User: The target is a bacterial spore germination immunoglobulin-like domain-containing protein from Streptosporangiales.

Target sequence: MKVPAEQLAGMLHGQVVDPGAQPTHVVHRDEGWTVDVSWEVTGELVDWLAGCWQLEIIADLMGGGETRHPSPPVELTFTPGSGRYTASIPMRGQLAPGTYDLVVNLTTTTAAGTAGALGGFVVISKVTVKE

Starting nanobody, numbered sequentially rather than by an antibody scheme: QVQLQESGGGLVQAGGSLRLSCAASGSTISNYLVGWYRQAPGKQRELVAVISVGVTDYADSVKGRFTISRDNAKNTVYLQMDSLRPEDTAVYYCNAELRPFNYENYWGQGTQVTVSS

Co-folded model of the target and the binder:
């Protein structure tokens, strides 16, 4: 079932940010870098949403495995009257040196704590973590 | 516009404890990246602890001794400082940053912490 866009639609953006608050694809492991995330839900049904967002970064090492940050995911309750959300996730020291695809992964839970129907992801390609 | 007011500094003997408060007014800071920084005389300002969306991080020099926390109902971020040492003597500053849509960056005026031996 599709919901018409005027009833419910969403956007998700993410970027890696250096300690100087500048977007980058190259960071030093032990400096205060973050993944900055914004998302927006629009439409007539926004005020009827209940539950929480779950936000995590899936770090996919090229030629290696995946890790998730933070663990457990960030939880944000739905904001009445606003469909706009932001988060800055501190990443200092979380990834070994290497080249990654970083997946900003956004899911929902219902008020009962079960998996919700809303979600999305965006990929930040070729992020290099140096010593 | 956000205003940050630090409090809780003072003189304490080594091994003692202090709790710093960073109270925000003007807007809620629950989704801001909030940090405590310190600057001793003749030294550069250094990060002590940061909290964002419930994720915390600490400088190595304070891990296990300091705890950052947030009370969203009071719009306040705390730094609990235990097992204080003379080298913790500094002016402590609260910083709040909001990203990513619009960059906002606010500093408090600082509170002095003095640890005597």
């Amino acid at each position: 079932m599709k919901v018409p866009a005027e009833q419910l639609a969403g956007m998700l953006h993410g970027q890696v940010v250096d300690p100087g608050a500048q977007p980058t694809h190259v960071v030093h492991r032990d400096e205060g870098w973050t993944v900055d995330v914004s998302w927006e839900v629009t439409g007539e049904l926004v005020d009827w949403l209940a539950g929480c967002w779950q936000l995590e970064i899936i770090a996919d090492l090229m030629g290696g495995g995946e890790t998730r940050h933070p663990s457990p995911p960030v939880e944000l309750t739905f904001t009445p009257g606003s469909g706009r959300y932001t988060a800055s996730i501190p990443m200092r020291g979380q990834l070994a040196p290497g080249t990654y695809d970083l997946v900003v992964n956004l899911t929902t839970t219902t008020a009962a704590g079960t998996a919700g129907a809303l979600g999305g992801f965006v990929v930040i390609s070729k992020v290099t973590v140096k010593e | 516009q956000v205003q940050l007011q630090e409090s809780g500094g003072g003189l304490v003997q080594a091994g003692g404890s202090l709790r710093l408060s960073c109270a925000a007014s003007g807007s809620t800071i629950s989704n801001y990246l909030v940090g405590w920084y310190r600057q001793a005389p003749g030294k550069q300002r250094e990060l002590v602890a940061v909290i964002s969306v419930g994720v915390t991080d600490y400088a190595d020099s304070v891990k296990g001794r300091f705890t950052i926390s947030r009370d969203n109902a009071k719009n306040t971020v705390y730094l609990q400082m235990d097992s204080l040492r003379p080298e913790d003597t500094a002016v402590y500053y609260c910083n709040a940053e909001l990203r990513p849509f619009n960059y906002e960056n606010y500093w408090g005026q600082g509170t002095q912490v003095t640890v005597s031996s």

Model: All structures and binding outcomes here are computed predictions, not laboratory measurements.

User: What happens on changing the binder's serine 52 to phenylalanine?

Model: Ser52, in CDR2, hydrogen-bonds to the backbone of target Ser88 and rests against Pro90. Predicted affinity falls sharply. The variant has no reliable placement, so it is unclear whether the missing hydroxyl or the added bulk matters.

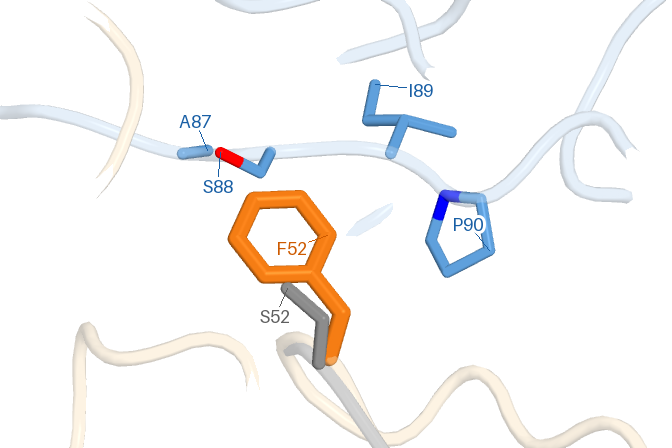
Serine 52 to phenylalanine is overlaid on the earlier pose, with the old side chain gray, the new one orange and target residues, including Ser88 and Pro90, blue. Here and below, any dashes link polar atoms that lie close in one sampled model; the text goes by what most predictions agree on, which may be fewer bonds.

User: And proline 100 to serine?

Model: Pro100, in CDR3, lies against target Asp36, Val37 and Thr86. This mutation underperforms the starting design in silico. No dependable pose emerges, perhaps because proline's ring helps hold the loop in shape.

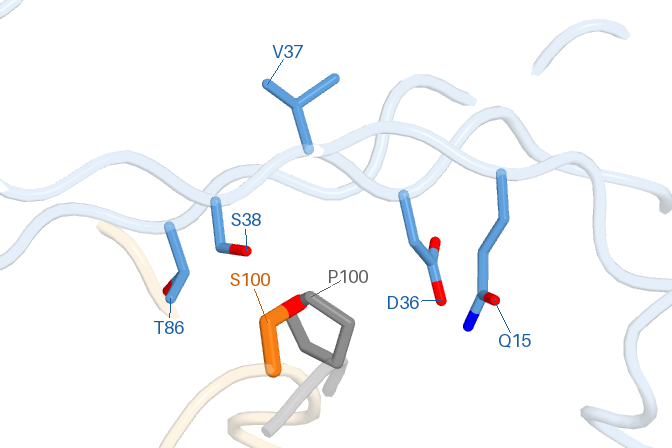
Proline 100 to serine is shown with target Asp36, Val37 and Thr86.

User: What about asparagine 31 to leucine with serine 52 to tryptophan?

Model: Asn31, in CDR1, hydrogen-bonds to target Thr86, while Ser52 meets target Ser88 and Pro90. Predicted binding is much weaker. The arrangement becomes uncertain, and neither mutation can be blamed separately.

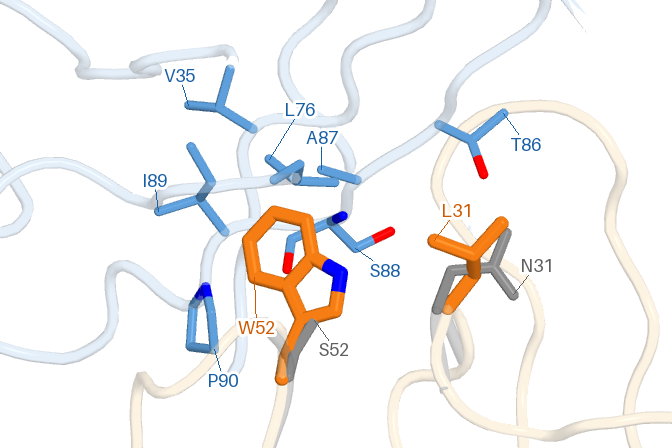
Asparagine 31 to leucine and serine 52 to tryptophan are overlaid on the earlier pose near target Thr86, Ser88 and Pro90.

User: Suppose we change serine 52 to glycine and aspartate 57 to leucine?

Model: Ser52 bonds to target Ser88, and Asp57, also in CDR2, forms a salt bridge with target Arg92. The modelled interaction gets far weaker. No trustworthy complex results, plausibly because neither replacement side chain can make those polar links.

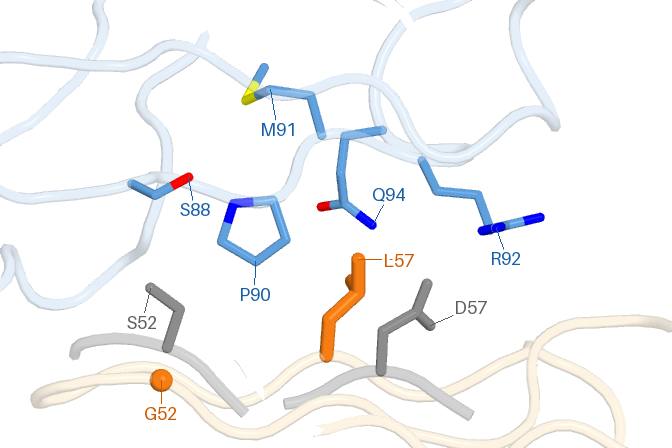
Serine 52 to glycine and aspartate 57 to leucine appear with target Ser88, Pro90 and Arg92.

User: How does tyrosine 58 to valine fare?

Model: Tyr58, in CDR2, hydrogen-bonds through its backbone to target Arg92. Predicted affinity rises, and this variant replaces the start as the running best. Val58 keeps that bond, which needs no particular side chain, and the binder's framework Asp60 gains a salt bridge to Arg92. That extra charge pairing may explain the gain.

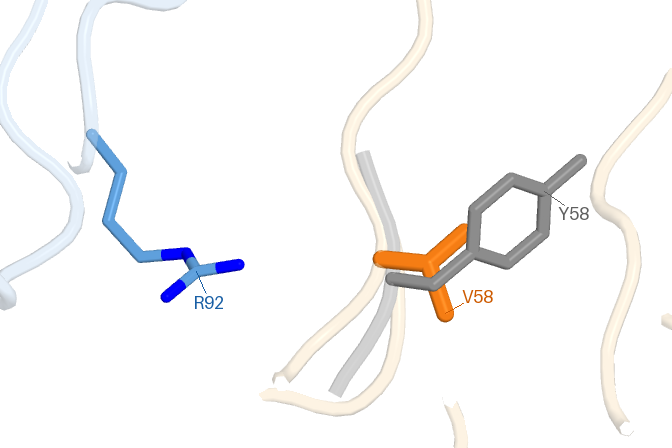
Tyrosine 58 to valine is shown beside target Arg92.

User: With Val58 in place, what about serine 52 to phenylalanine plus glutamate 97 to threonine?

Model: Ser52 still contacts target Ser88 and Pro90, while Glu97, in CDR3, only grazes target Ala21. This step greatly outperforms the running best in silico, and both mutations are carried forward.

Phe52 spreads across target Val74, Ala87, Ser88, Ile89 and Pro90, a mostly nonpolar patch that should suit an aromatic ring. Thr97 makes no lasting contact. Binder Val55 gains target Val74, binder Val53 loses target Ala87, and binder Asp60 approaches the similarly charged target Asp30.

Burying the ring probably helps, yet the same mutation alone sharply lowered predicted affinity. It seems to need Thr97, Val58 or both, for reasons the contacts do not reveal.

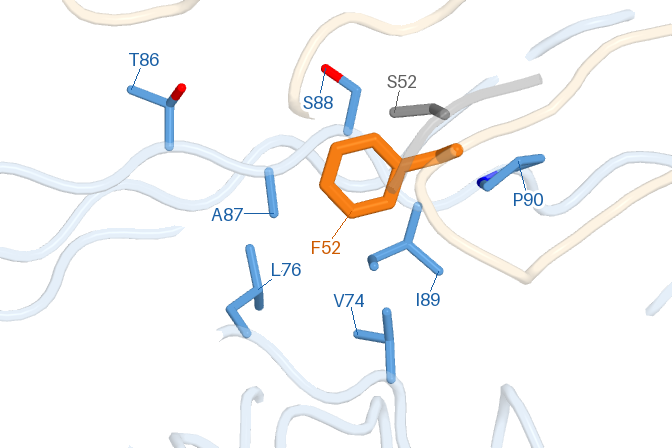
Serine 52 to phenylalanine appears with target Val74, Ala87, Ser88, Ile89 and Pro90.

User: What does proline 100 to aspartate do?

Model: Pro100 now sits against target Ser38 and Thr86. Predicted binding is weaker than for the running best. Asp100 retains only Thr86, and neighbouring binder Phe101 loses its packing against both, suggesting that proline positions this stretch of CDR3.

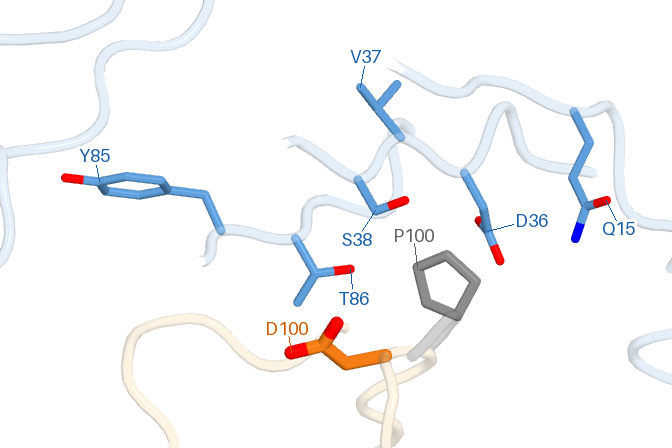
Proline 100 to aspartate is drawn with target Asp36, Ser38 and Thr86.

User: And asparagine 31 to valine?

Model: In the running best, Asn31 merely brushes target Leu76. Predicted affinity falls steeply. Val31 touches Leu76 just as lightly, but the nanobody shifts and its Val55 loses target Val74. The local contacts do not explain this, so the effect may be indirect.

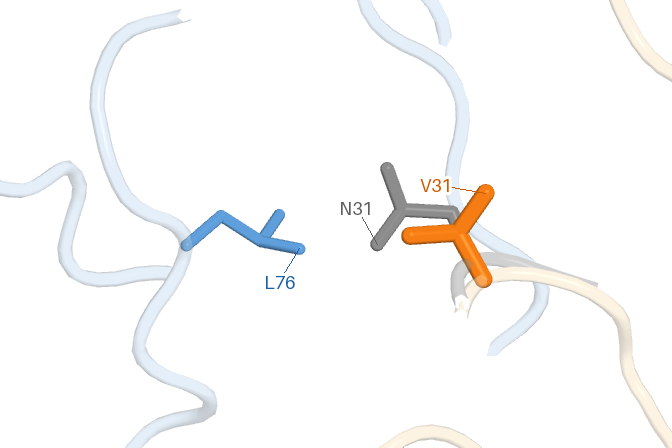
Asparagine 31 to valine is shown near target Leu76.

User: What about leucine 33 to asparagine with arginine 99 to asparagine?

Model: Leu33, in CDR1, leans on target Ser88. Arg99, in CDR3, hydrogen-bonds to target Thr34 and lies against target Asp36, forming a salt bridge. The pair underperforms badly in silico. The binder has no convincing placement, which could reflect lost nonpolar packing, lost positive charge or both.

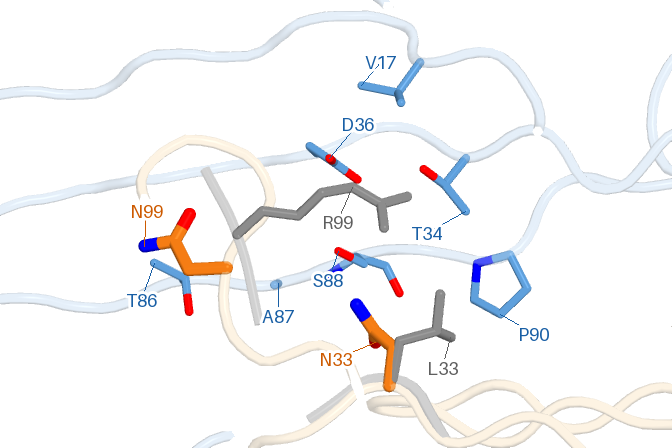
Leucine 33 to asparagine and arginine 99 to asparagine are overlaid on the earlier pose near target Thr34, Asp36 and Ser88.

User: How about phenylalanine 52 to leucine with valine 55 to serine?

Model: Phe52 covers target Val74 and Ala87 through Pro90, and its CDR2 neighbour Val55 touches target Pro70, Val74 and Pro90. The modelled interaction gets much weaker. The pose is unresolved, but a smaller residue and a polar one probably cover this hydrophobic surface less well.

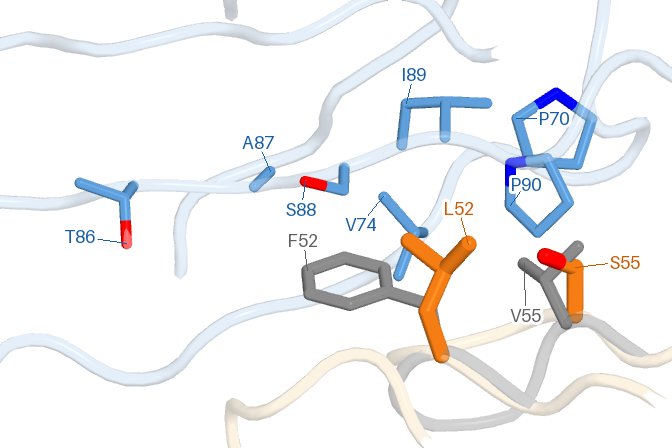
Phenylalanine 52 to leucine and valine 55 to serine are overlaid on the earlier pose near target Pro70, Val74 and Pro90.

User: What comes of leucine 33 to histidine?

Model: Leu33 rests on target Ser88. With histidine there, predicted binding is far weaker. No reliable contacts can be read, though a rigid polar ring may fit poorly where leucine sits.

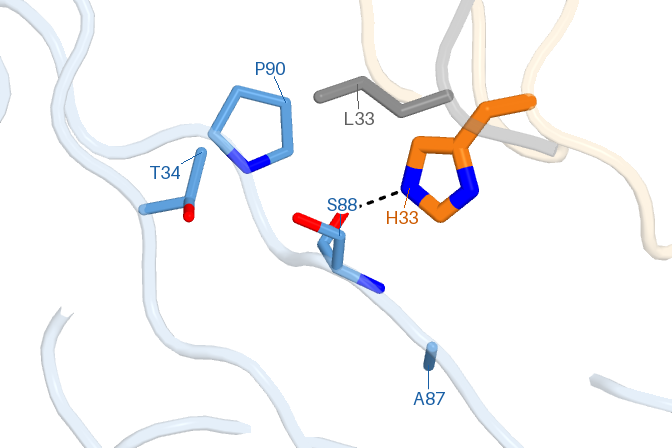
Leucine 33 to histidine appears with target Thr34, Ser88 and Pro90.

User: And valine 50 to tryptophan?

Model: Val50, in CDR2, touches target Pro90. This step brings a large fall in predicted affinity. The variant finds no clear binding position, possibly because the bulky indole crowds the interface.

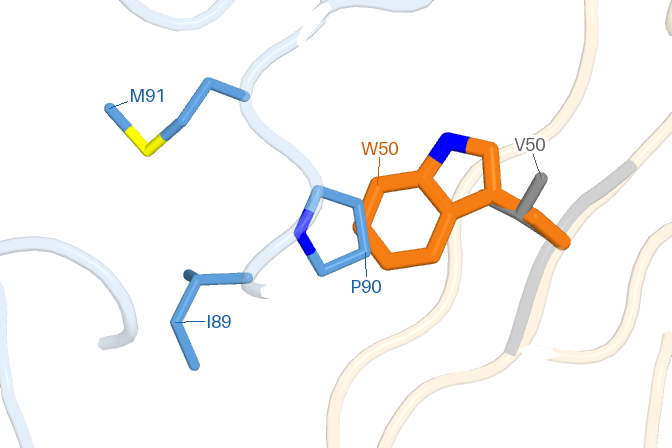
Valine 50 to tryptophan is overlaid on the earlier pose beside target Ile89, Pro90 and Met91.

User: What happens with proline 100 to glutamine?

Model: Pro100 contacts target Ser38 and Thr86. The mutation underperforms the running best in silico. Gln100 keeps both contacts and adds target Val37, but binder Arg99 loses its packing against target Asp36. As with serine and aspartate, the cost may lie in giving up proline's backbone constraint.

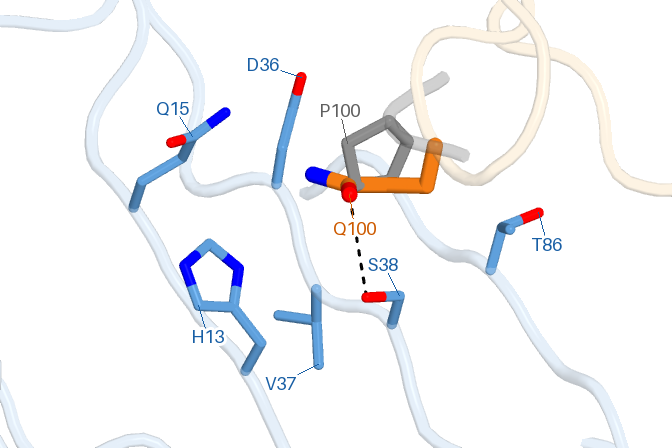
Proline 100 to glutamine is drawn with target Asp36, Val37, Ser38 and Thr86.

User: What about valine 55 to proline?

Model: Val55 nestles among target Pro70, Val74 and Pro90. Predicted binding is much weaker. There is no dependable pose to inspect, but proline, although nonpolar, lacks a backbone NH and may distort CDR2.

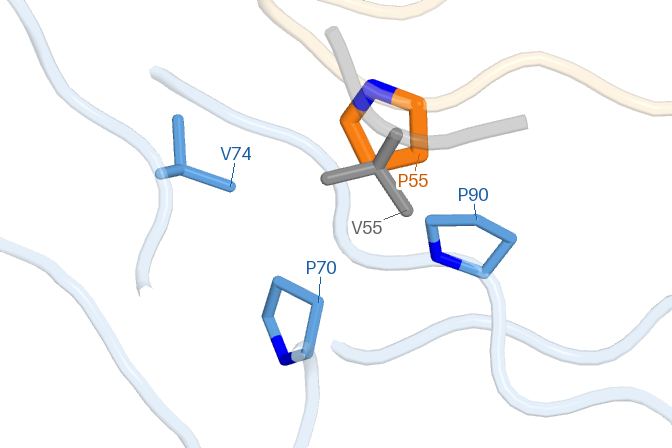
Valine 55 to proline is shown with target Pro70, Val74 and Pro90.

User: And phenylalanine 101 to valine?

Model: Phe101, in CDR3, lies against target Ser38, Arg84 and Thr86. The modelled interaction gets stronger, making this the running best. Val101 keeps only Thr86, while binder Arg99 gains contact with target Ala21. A smaller side chain may let the loop settle better, even while touching less of the target itself.

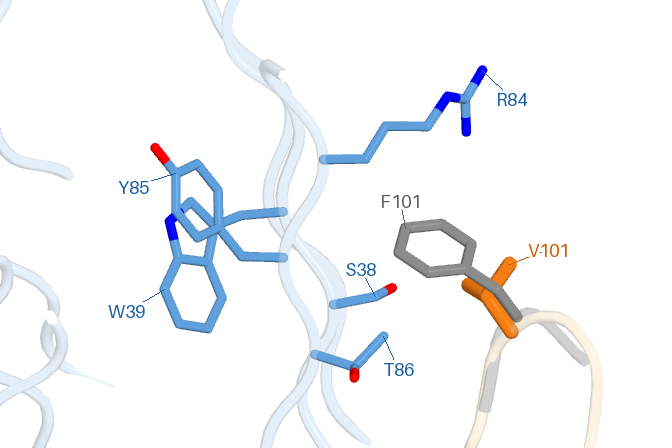
Phenylalanine 101 to valine appears with target Ser38, Arg84 and Thr86.

User: Which design is best overall?

Model: It combines serine 52 to phenylalanine, tyrosine 58 to valine, glutamate 97 to threonine and phenylalanine 101 to valine. Its predicted binding is far stronger than the starting design's, and its interface is modelled with confidence.

Final sequence: QVQLQESGGGLVQAGGSLRLSCAASGSTISNYLVGWYRQAPGKQRELVAVIFVGVTDVADSVKGRFTISRDNAKNTVYLQMDSLRPEDTAVYYCNATLRPVNYENYWGQGTQVTVSS

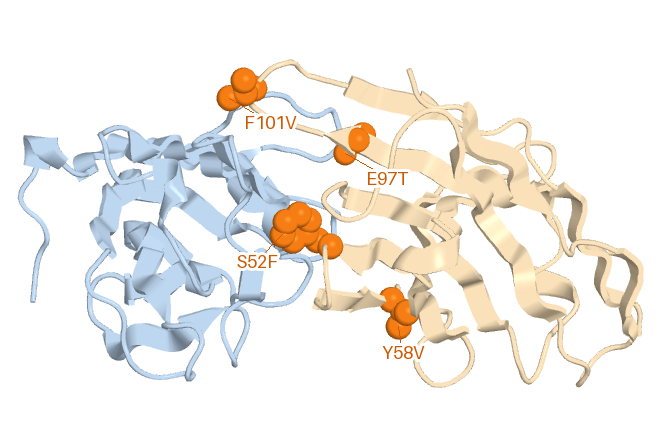
The whole final complex shows the target in pale blue and the binder in pale orange, with side chains that differ from the start as orange spheres.

User: What does this target want from a binder?

Model: The predictions favor a nonpolar CDR2 face over the target patch around Pro70, Val74 and Pro90. On the binder, that means compact valines at 50, 53 and 55 and aromatic Phe52, though the ring is favored only in designs that also carry Val58 and Thr97. Binder Leu33 adds aliphatic packing against target Ser88.

They also favor complementary charges, with binder Asp57 and Asp60 meeting target Arg92, and binder Arg99 pairing with target Asp36 while bonding to Thr34. In CDR3, rigid Pro100 and small Val101 are preferred against target Thr86, and binder Tyr103, never varied, covers target Ala21.

The predictions argue against great bulk at binder position 50, proline at 55, histidine at 33, replacing Pro100, and combinations that strip away nonpolar cover or salt bridges. They also favor keeping Asn31 over valine, even though it hardly touches the target.